# Designing a minibinder for an mRNA interferase

This site on an mRNA interferase poses a problem of mixed chemistry. Charged side chains, which are comfortable in water, sit beside nonpolar ones, which prefer to be covered, on a surface of strands and loops. A binder has to accommodate both at close quarters.

Target sequence: MVIRRGDVHWARLTQTDGLVKRRPVLVVQADRFNRSRIGSVLVVPLTSNTAAGEYPGNVFVPSSVSGLARDSVVTTPEVRSLQRHEVDERIAELPLSLVRDVDRGLRLVLGL

Starting binder, a helical design of 63 residues: DKELEKILKEFEEFLIRLKKQGKSKESAKKAFKDQVDFLDPNEEEEKALYKLLDEFMKEHYGQ

Modelled complex:
Amino acid sequence: MVIRRGDVHWARLTQTDGLVKRRPVLVVQADRFNRSRIGSVLVVPLTSNTAAGEYPGNVFVPSSVSGLARDSVVTTPEVRSLQRHEVDERIAELPLSLVRDVDRGLRLVLGL
Amino acid sequence: DKELEKILKEFEEFLIRLKKQGKSKESAKKAFKDQVDFLDPNEEEEKALYKLLDEFMKEHYGQ
Repeated sequence: MVIRRGDVHWARLTQTDGLVKRRPVLVVQADRFNRSRIGSVLVVPLTSNTAAGEYPGNVFVPSSVSGLARDSVVTTPEVRSLQRHEVDERIAELPLSLVRDVDRGLRLVLGL
Repeated sequence: DKELEKILKEFEEFLIRLKKQGKSKESAKKAFKDQVDFLDPNEEEEKALYKLLDEFMKEHYGQ
């Protein structure tokens, strides 16, 4: 399976209650690391709670480009490190304009 | 209510897209379940969504 920055995948995430659920995530790890033998992948989860789009740095994603049933929001502060085997099938490739919005949001929330 | 009606419409449109893409009955059911899990619905919403799925499968796949 090919993992690329800017792609949305299903992934197995541990929730705050300890349960593991399949959730959409955006790959934010640079491709030179994705192509390496590193066992981890940096991702940002999506949420179906579209009110989250009001928070600075978060990015609204229409269902038409995500391939999901509903509109969603990339929650840029919630960067997660997953094992490569926890990343499941690709859902969509985000348009470059939205990836640039995510880049701006990550710079904001990370203080870069 | 209006929010539940919106959710049901969105999920039905999703199923229509999957059928147009040629997804099998079982593949469409799996994809639908992933979308329901992502929504984190309450009990009323969940029951209504799975009723929608059941009705869609009978109408469009014959079971």

At the start, the binder's first helix lies along the target loop carrying Leu68, Ala69 and Arg70. Its second helix reaches from that loop to the target's Trp10, Arg22, Arg23 and Pro24. All structures here, and all effects on binding, are computed rather than measured. Each candidate is built from and compared with the reference, the best design so far, and every swap is in the binder.

1. Predicted affinity for the Gln35→Ala/Phe38→Tyr candidate goes down sharply. In the reference, these second-helix residues are central: Gln35 hydrogen-bonds to the backbone of target Ala69, and Phe38 rests against a patch including target Pro24, Leu46 and Ser48. Alanine cannot make that bond, and tyrosine adds a hydroxyl to accommodate, but the candidate has no reliable modelled position to test either explanation.

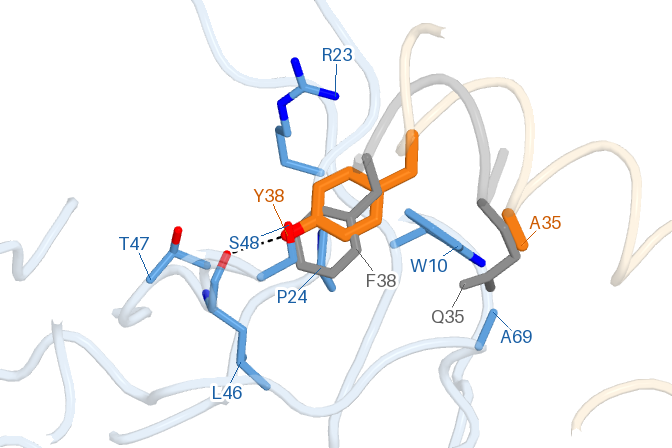
Gln35→Ala and Phe38→Tyr, with old side chains gray, new ones orange, and target residues including Pro24, Ser48 and Ala69 blue. Dashes in these pictures mark polar contacts in a single prediction; a bond that most other predictions lack is treated as absent in the text.

2. For Phe14→Leu/Gln35→Thr, the model expects binding to fall steeply. The original residues, one from each helix, both cover target Leu68 and Ala69. Smaller side chains may fail to reach this loop, though the new complex is too uncertain to show it.

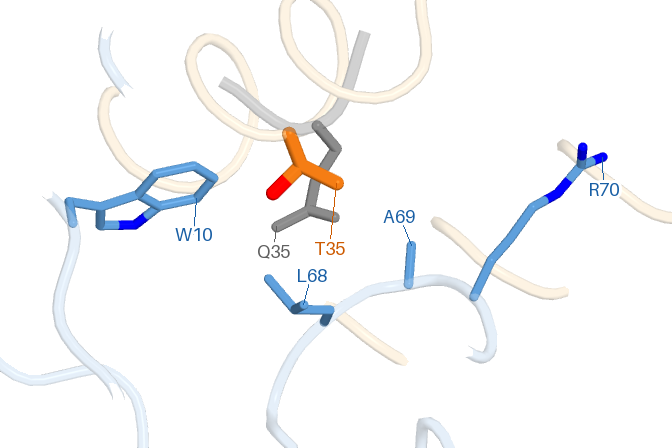
Gln35→Thr beside target Trp10, Leu68, Ala69 and Arg70.

3. Once Glu3→Asp/Asp34→Glu is made, the predicted interaction with the target is undermined. Shortening residue 3, early in the first helix, removes its salt bridge to target Arg70. Glu34, in the second helix, keeps the old contacts: packing against target Trp10, pairing with Arg22 and sitting near the like-charged Glu89. The lost bridge is therefore a plausible cause.

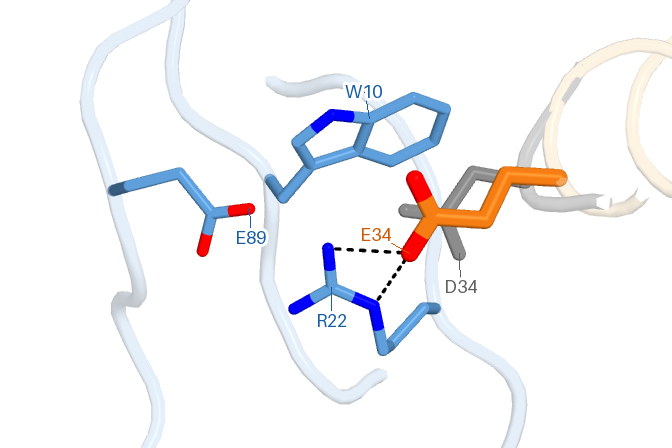
Asp34→Glu among target Trp10, Arg22 and Glu89.

4. Predicted affinity for Asp34→Ser/Phe38→Met drops a long way. Ser34 still touches target Trp10 but gives up the salt bridge to Arg22. Met38 reaches only target Trp10 and Pro24, losing the ring's spread across Leu46, Thr47, Ser48 and their neighbours. A flexible chain may be a poor substitute for a broad, flat face.

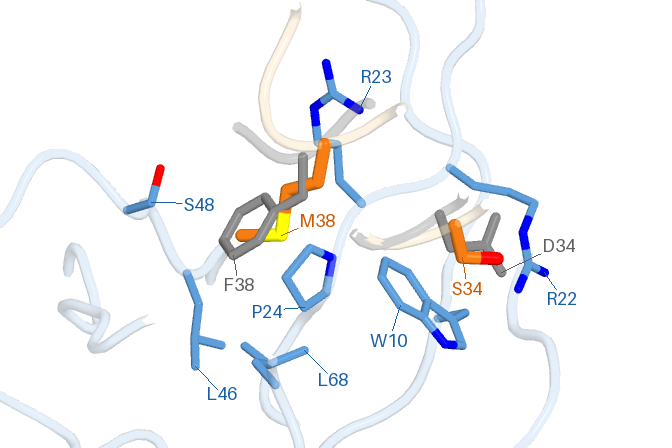
Asp34→Ser and Phe38→Met near target Trp10, Arg22, Pro24 and Leu46.

5. For Glu10→Tyr/Phe38→Gln, binding is expected to fall heavily. The swaps remove a first-helix charge that pairs with target Arg70 and put a polar amide where the phenyl ring packs. Either could be costly, but the model cannot place this candidate with confidence.

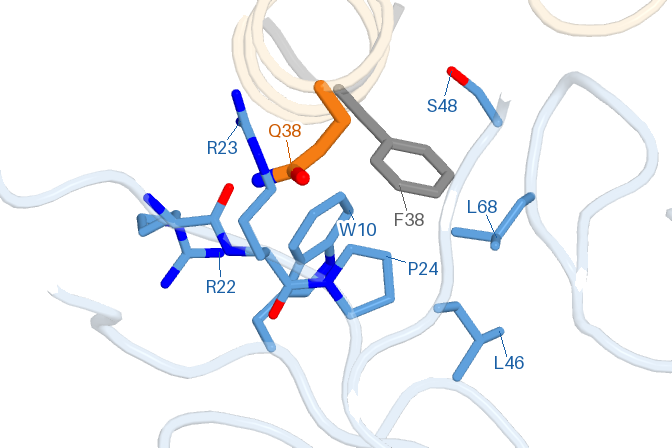
Phe38→Gln, overlaid on the reference pose, with target Arg23, Pro24, Leu46 and Ser48.

6. With Ile7→Leu/Glu10→Ala in place, the modelled interaction is badly weakened. In the reference's first helix, Ile7 only grazes target Arg70, while Glu10 lies against it and offsets its charge. Alanine offers no such pairing, though without a trustworthy structure the cause stays open.

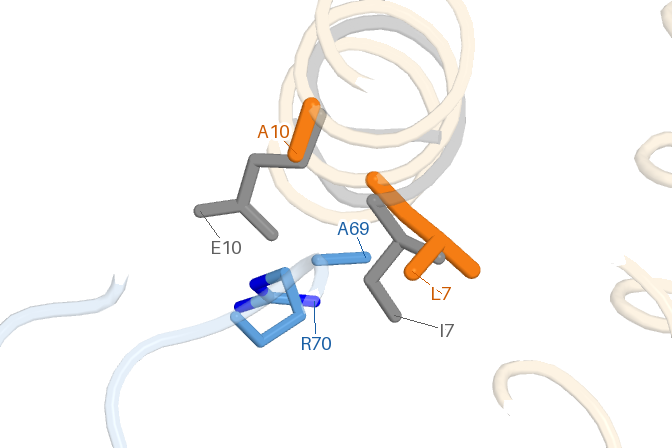
Ile7→Leu and Glu10→Ala beside target Ala69 and Arg70.

7. Predicted affinity for Glu10→Ser/Arg17→Glu stays about the same. Ser10 loses the salt bridge to target Arg70, and Glu17, further along the first helix, loses the hydrogen bond to the backbone of target Leu68. Binder Phe38 gains contact with target Trp10, perhaps compensating. Neither lost bond seems indispensable, so charge alone is unlikely to explain the earlier results involving binder position 10. The starting design remains the reference.

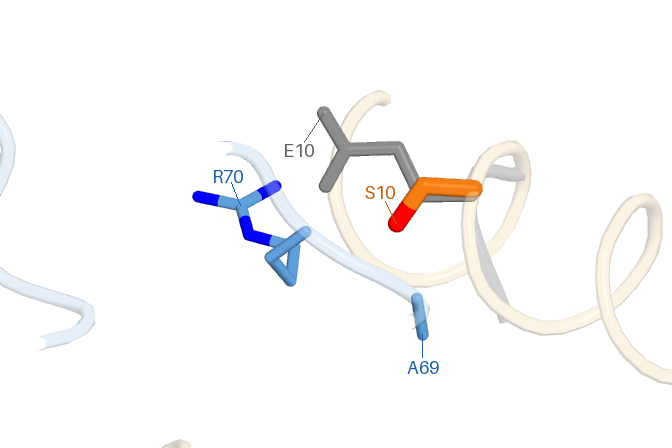
Glu10→Ser facing target Ala69 and Arg70.

8. For Lys30→Trp/Gln35→Met, the model expects a large fall in binding. Replacing Lys30 in the second helix removes a positive charge near target Arg22, but the tryptophan finds no lasting contact. Met35 packs against target Trp10, Leu68 and Ala69 without the backbone hydrogen bond, suggesting that nonpolar contact may not replace an amide here.

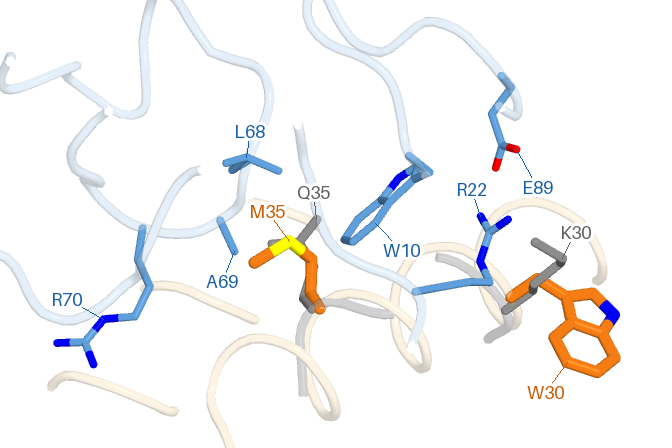
Lys30→Trp and Gln35→Met with target Trp10, Arg22, Leu68 and Ala69.

9. Once Glu10→Trp/Phe11→Val is made, the computed interaction is severely undermined. The reference's Phe11, in the first helix, covers target Ala69 and Arg70. Valine has less reach, and the new tryptophan adds bulk next door, but no dependable arrangement emerges to show which matters.

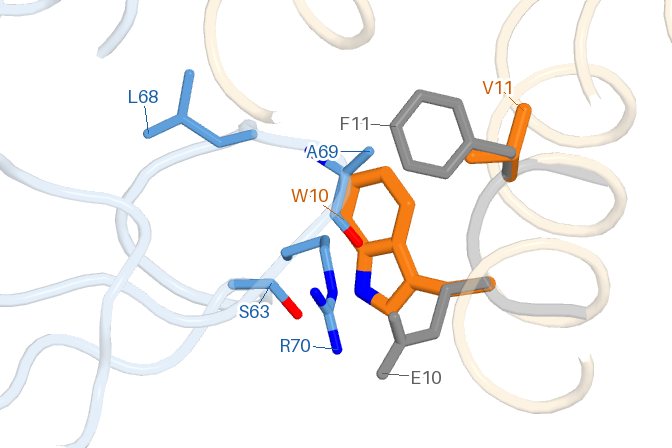
Glu10→Trp and Phe11→Val, superimposed on the reference pose, near target Ser63, Leu68, Ala69 and Arg70.

10. Predicted affinity for Glu10→Thr/Asp37→Tyr goes down sharply. In the reference, Asp37 of the second helix bonds to target Arg23 through its backbone, which tyrosine could also do in principle. Removing both acids may hurt against an arginine-rich surface, although the candidate's placement is too doubtful to say.

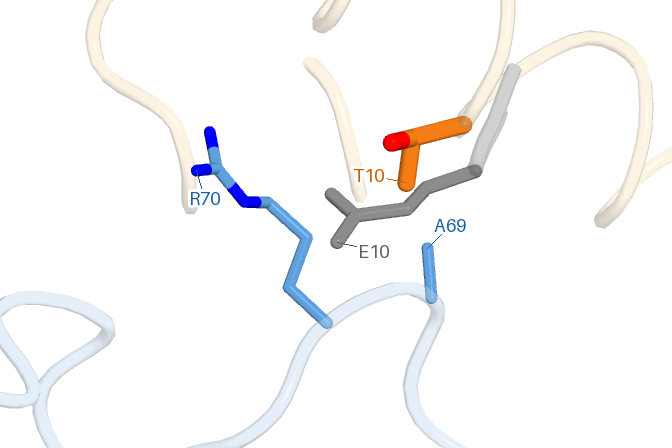
Glu10→Thr next to target Ala69 and Arg70.

11. For Phe11→Tyr/Asp37→Gln, the model expects binding to rise. Tyr11 keeps an aromatic ring against target Ala69 and Arg70. Gln37 retains the backbone bond to target Arg23 and adds packing against Lys21, while the backbone of binder Phe38 also bonds to that arginine. The gain may come from adding contacts while preserving the ring. Both swaps enter the reference.

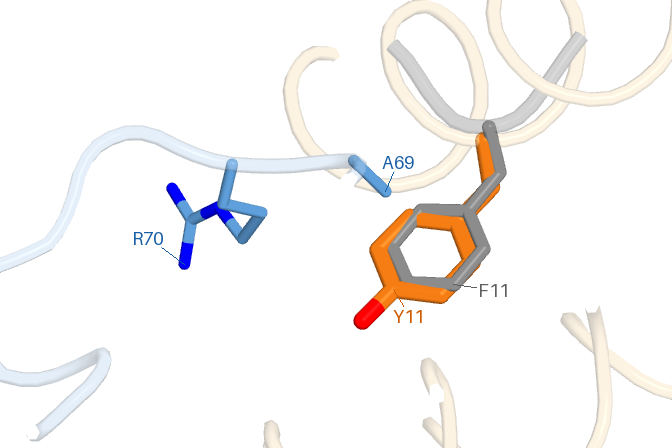
Phe11→Tyr alongside target Ala69 and Arg70.

12. After Glu3→Tyr/Asp34→Val, the predicted interaction is much weaker. Neither replacement can form the reference's salt bridges, from Glu3 to target Arg70 and from Asp34 to target Arg22. Valine is also a poor helix former. These remain chemical guesses, since the model settles on no convincing complex.

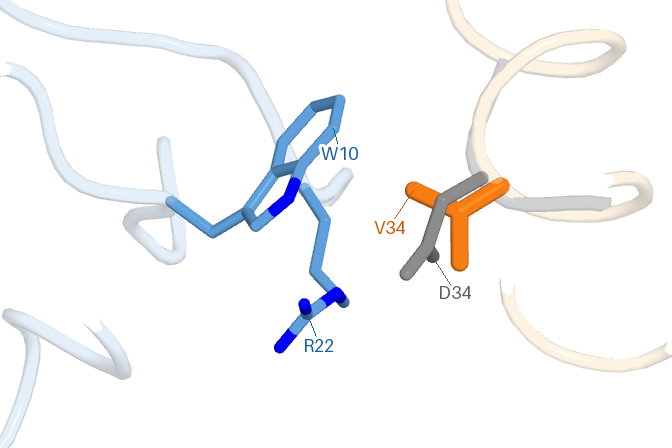
Asp34→Val near target Trp10 and Arg22.

13. Predicted affinity for Asp34→Arg/Gln35→Asn goes up. Reversing the charge at 34 trades partners: Arg34 forms a salt bridge with target Glu89 and lies against Trp10 and Arg22, despite the latter's positive charge. The shorter Asn35 keeps the hydrogen bond to target Ala69 and also touches Trp10. The new pairing and packing appear to outweigh the repulsion, and both swaps are carried forward.

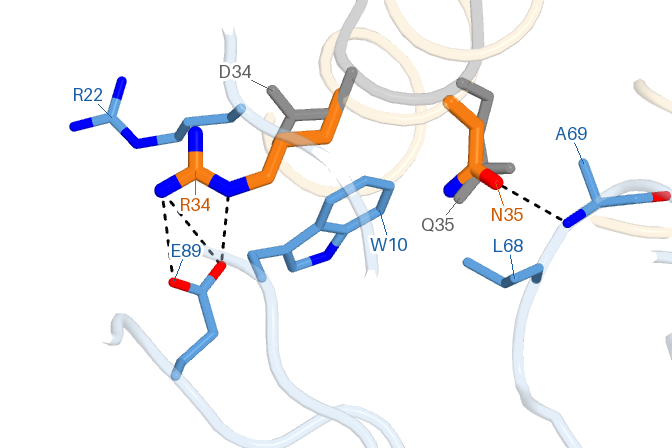
Asp34→Arg and Gln35→Asn with target Trp10, Arg22, Ala69 and Glu89.

14. For Gln37→His/Asp40→Thr, binding is expected to fall. Asp40, in the loop after the second helix, forms salt bridges with target Lys21 and Arg23, whereas threonine manages only a hydrogen bond to that lysine. His37 loses the backbone bond to target Arg23. Binder Phe38 also loses contact with target Leu46, Thr47 and Ser48, so the cost may extend beyond the swapped residues.

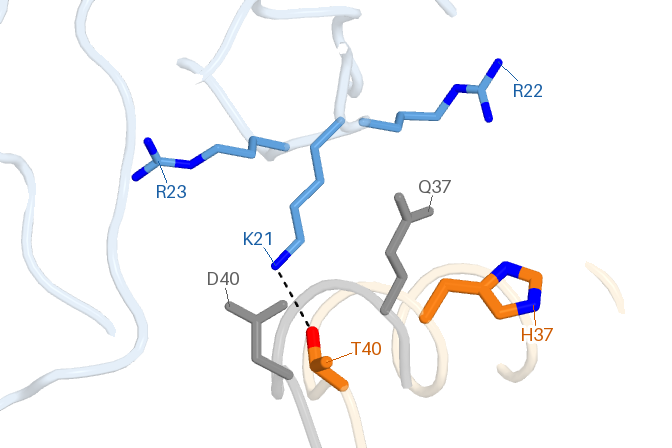
Gln37→His and Asp40→Thr beside target Lys21, Arg22 and Arg23.

15. Once Tyr11→Ile/Arg17→His is made, the modelled interaction is greatly undermined. Ile11 merely brushes target Ala69, where tyrosine covers both it and Arg70. His17 makes no hydrogen bond to target Leu68. Since an earlier candidate tolerates losing that bond, the missing ring is the likelier explanation.

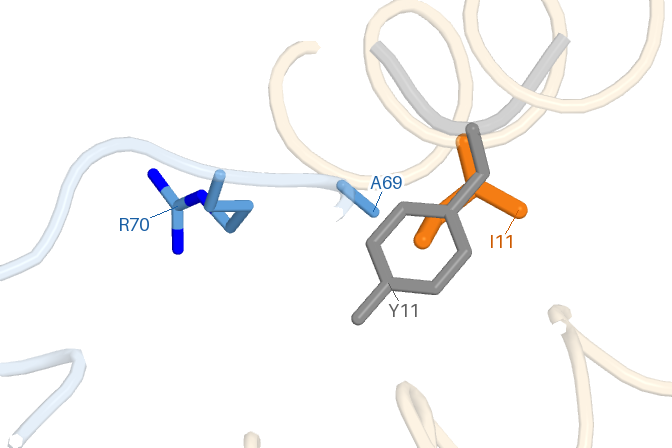
Tyr11→Ile facing target Ala69 and Arg70.

16. Predicted affinity for Phe14→Met/Asn35→Val drops steeply. Both reference residues sit against target Leu68 and Ala69, and valine lacks the amide that bonds to the loop's backbone. This fits the earlier losses involving position 35, though the candidate's own contacts cannot be read reliably.

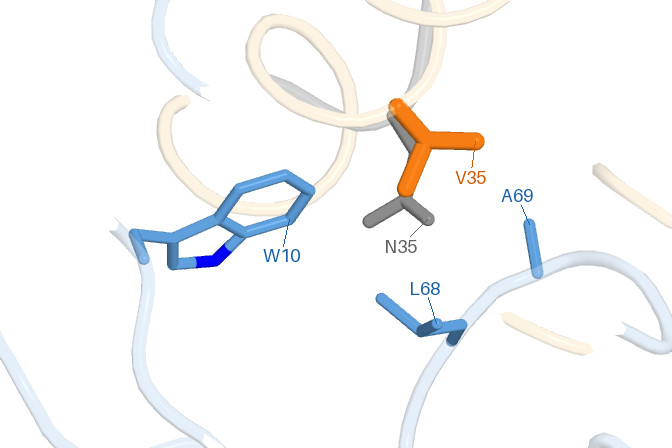
Asn35→Val, laid over the reference pose, with target Trp10, Leu68 and Ala69.

17. For Leu39→Phe/Glu46→Ala, the model expects binding to rise substantially. At the end of the second helix, Leu39 touches only target Arg70, whereas Phe39 spans Ser48, Leu68 and Arg70. Binder Ile7 and Glu10 now pack against that arginine too, and Arg17 gains a bond to the backbone of target Ser63, although some second-helix contacts lapse. Binder residue 46, in the third helix, has no stable target contact before or after, so the larger ring probably matters more, but it is not tested alone. Both swaps join the reference.

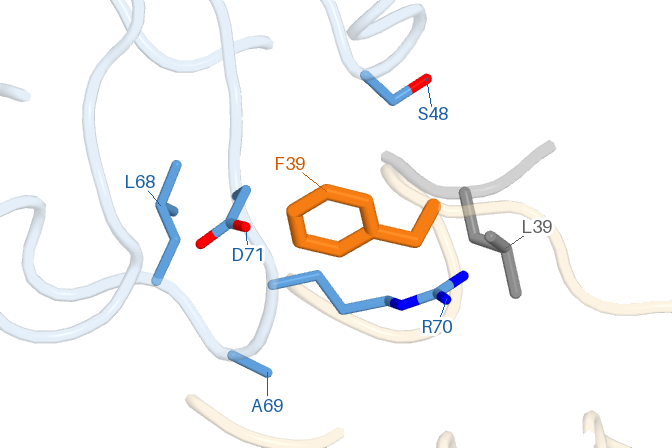
Leu39→Phe among target Ser48, Leu68 and Arg70.

18. With Tyr11→Val/Arg34→Asn, the predicted interaction is weakened. Val11 leaves target Arg70 and scarcely reaches Ala69. Asn34 stays against target Trp10 and hydrogen-bonds to Arg22, but loses the salt bridge to Glu89. Binder Lys30 takes over that pairing, apparently without making up for the combined losses.

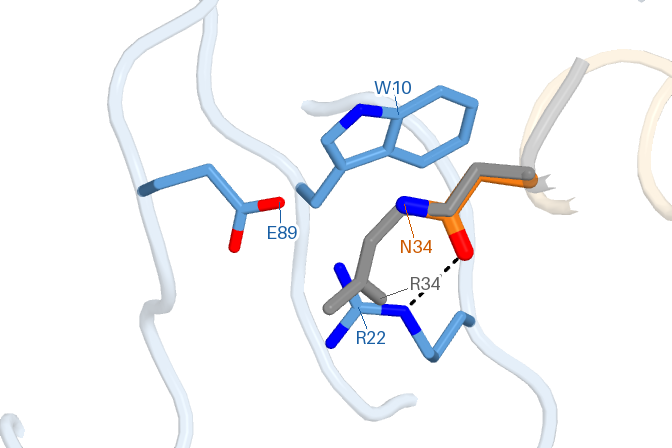
Arg34→Asn near target Trp10, Arg22 and Glu89.

19. Predicted affinity for Phe38→Asp/Phe39→Ser goes down. Asp38 gains a salt bridge to target Arg23 and a backbone bond to Lys21, but no longer covers Thr47 and Ser48. Ser39 has no persistent contact with the target. The new polar bonds seem to repay only part of the lost aromatic packing.

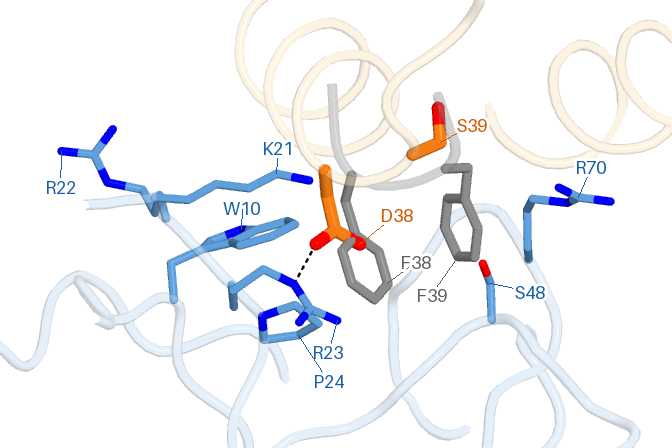
Phe38→Asp and Phe39→Ser with target Lys21, Arg23, Ser48 and Arg70.

The best design overall is candidate 17, which carries Phe11→Tyr/Asp34→Arg/Gln35→Asn/Asp37→Gln/Leu39→Phe/Glu46→Ala. Its interface is modelled with confidence, and it is predicted to bind far better than the starting design.

Final sequence: DKELEKILKEYEEFLIRLKKQGKSKESAKKAFKRNVQFFDPNEEEAKALYKLLDEFMKEHYGQ

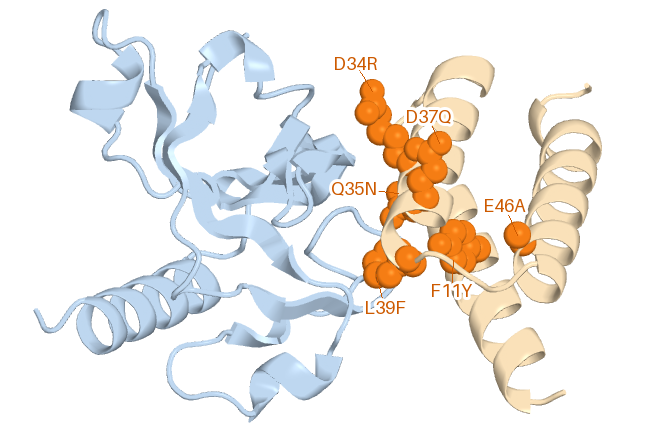
The whole final complex, with the target pale blue, the binder pale orange, and side chains that differ from the start as orange spheres.

What does this target want from a binder? Because the swaps come in pairs, lessons about single positions are inferences, but the predictions favor aromatic rings around the target's Leu68–Arg70 loop, supplied by binder Tyr11, Phe14 and Phe39. They also favor keeping binder Phe38 over target Trp10, Pro24, Thr47 and Ser48, as every candidate that replaces it fares worse, even with tyrosine.

Among polar residues, the predictions favor an amide at binder position 35 to bond with the backbone of target Ala69, and arginine at 34 to lie against target Trp10 and reach Glu89. Keeping binder Glu3 and Asp40 near the target's positive charges also looks useful, while Glu10 and Arg17 can be exchanged in at least one combination. The changes to avoid, on these predictions, are branched aliphatic side chains at 11, loss of the amide at 35, and smaller or more polar replacements for the rings at 14, 38 and 39.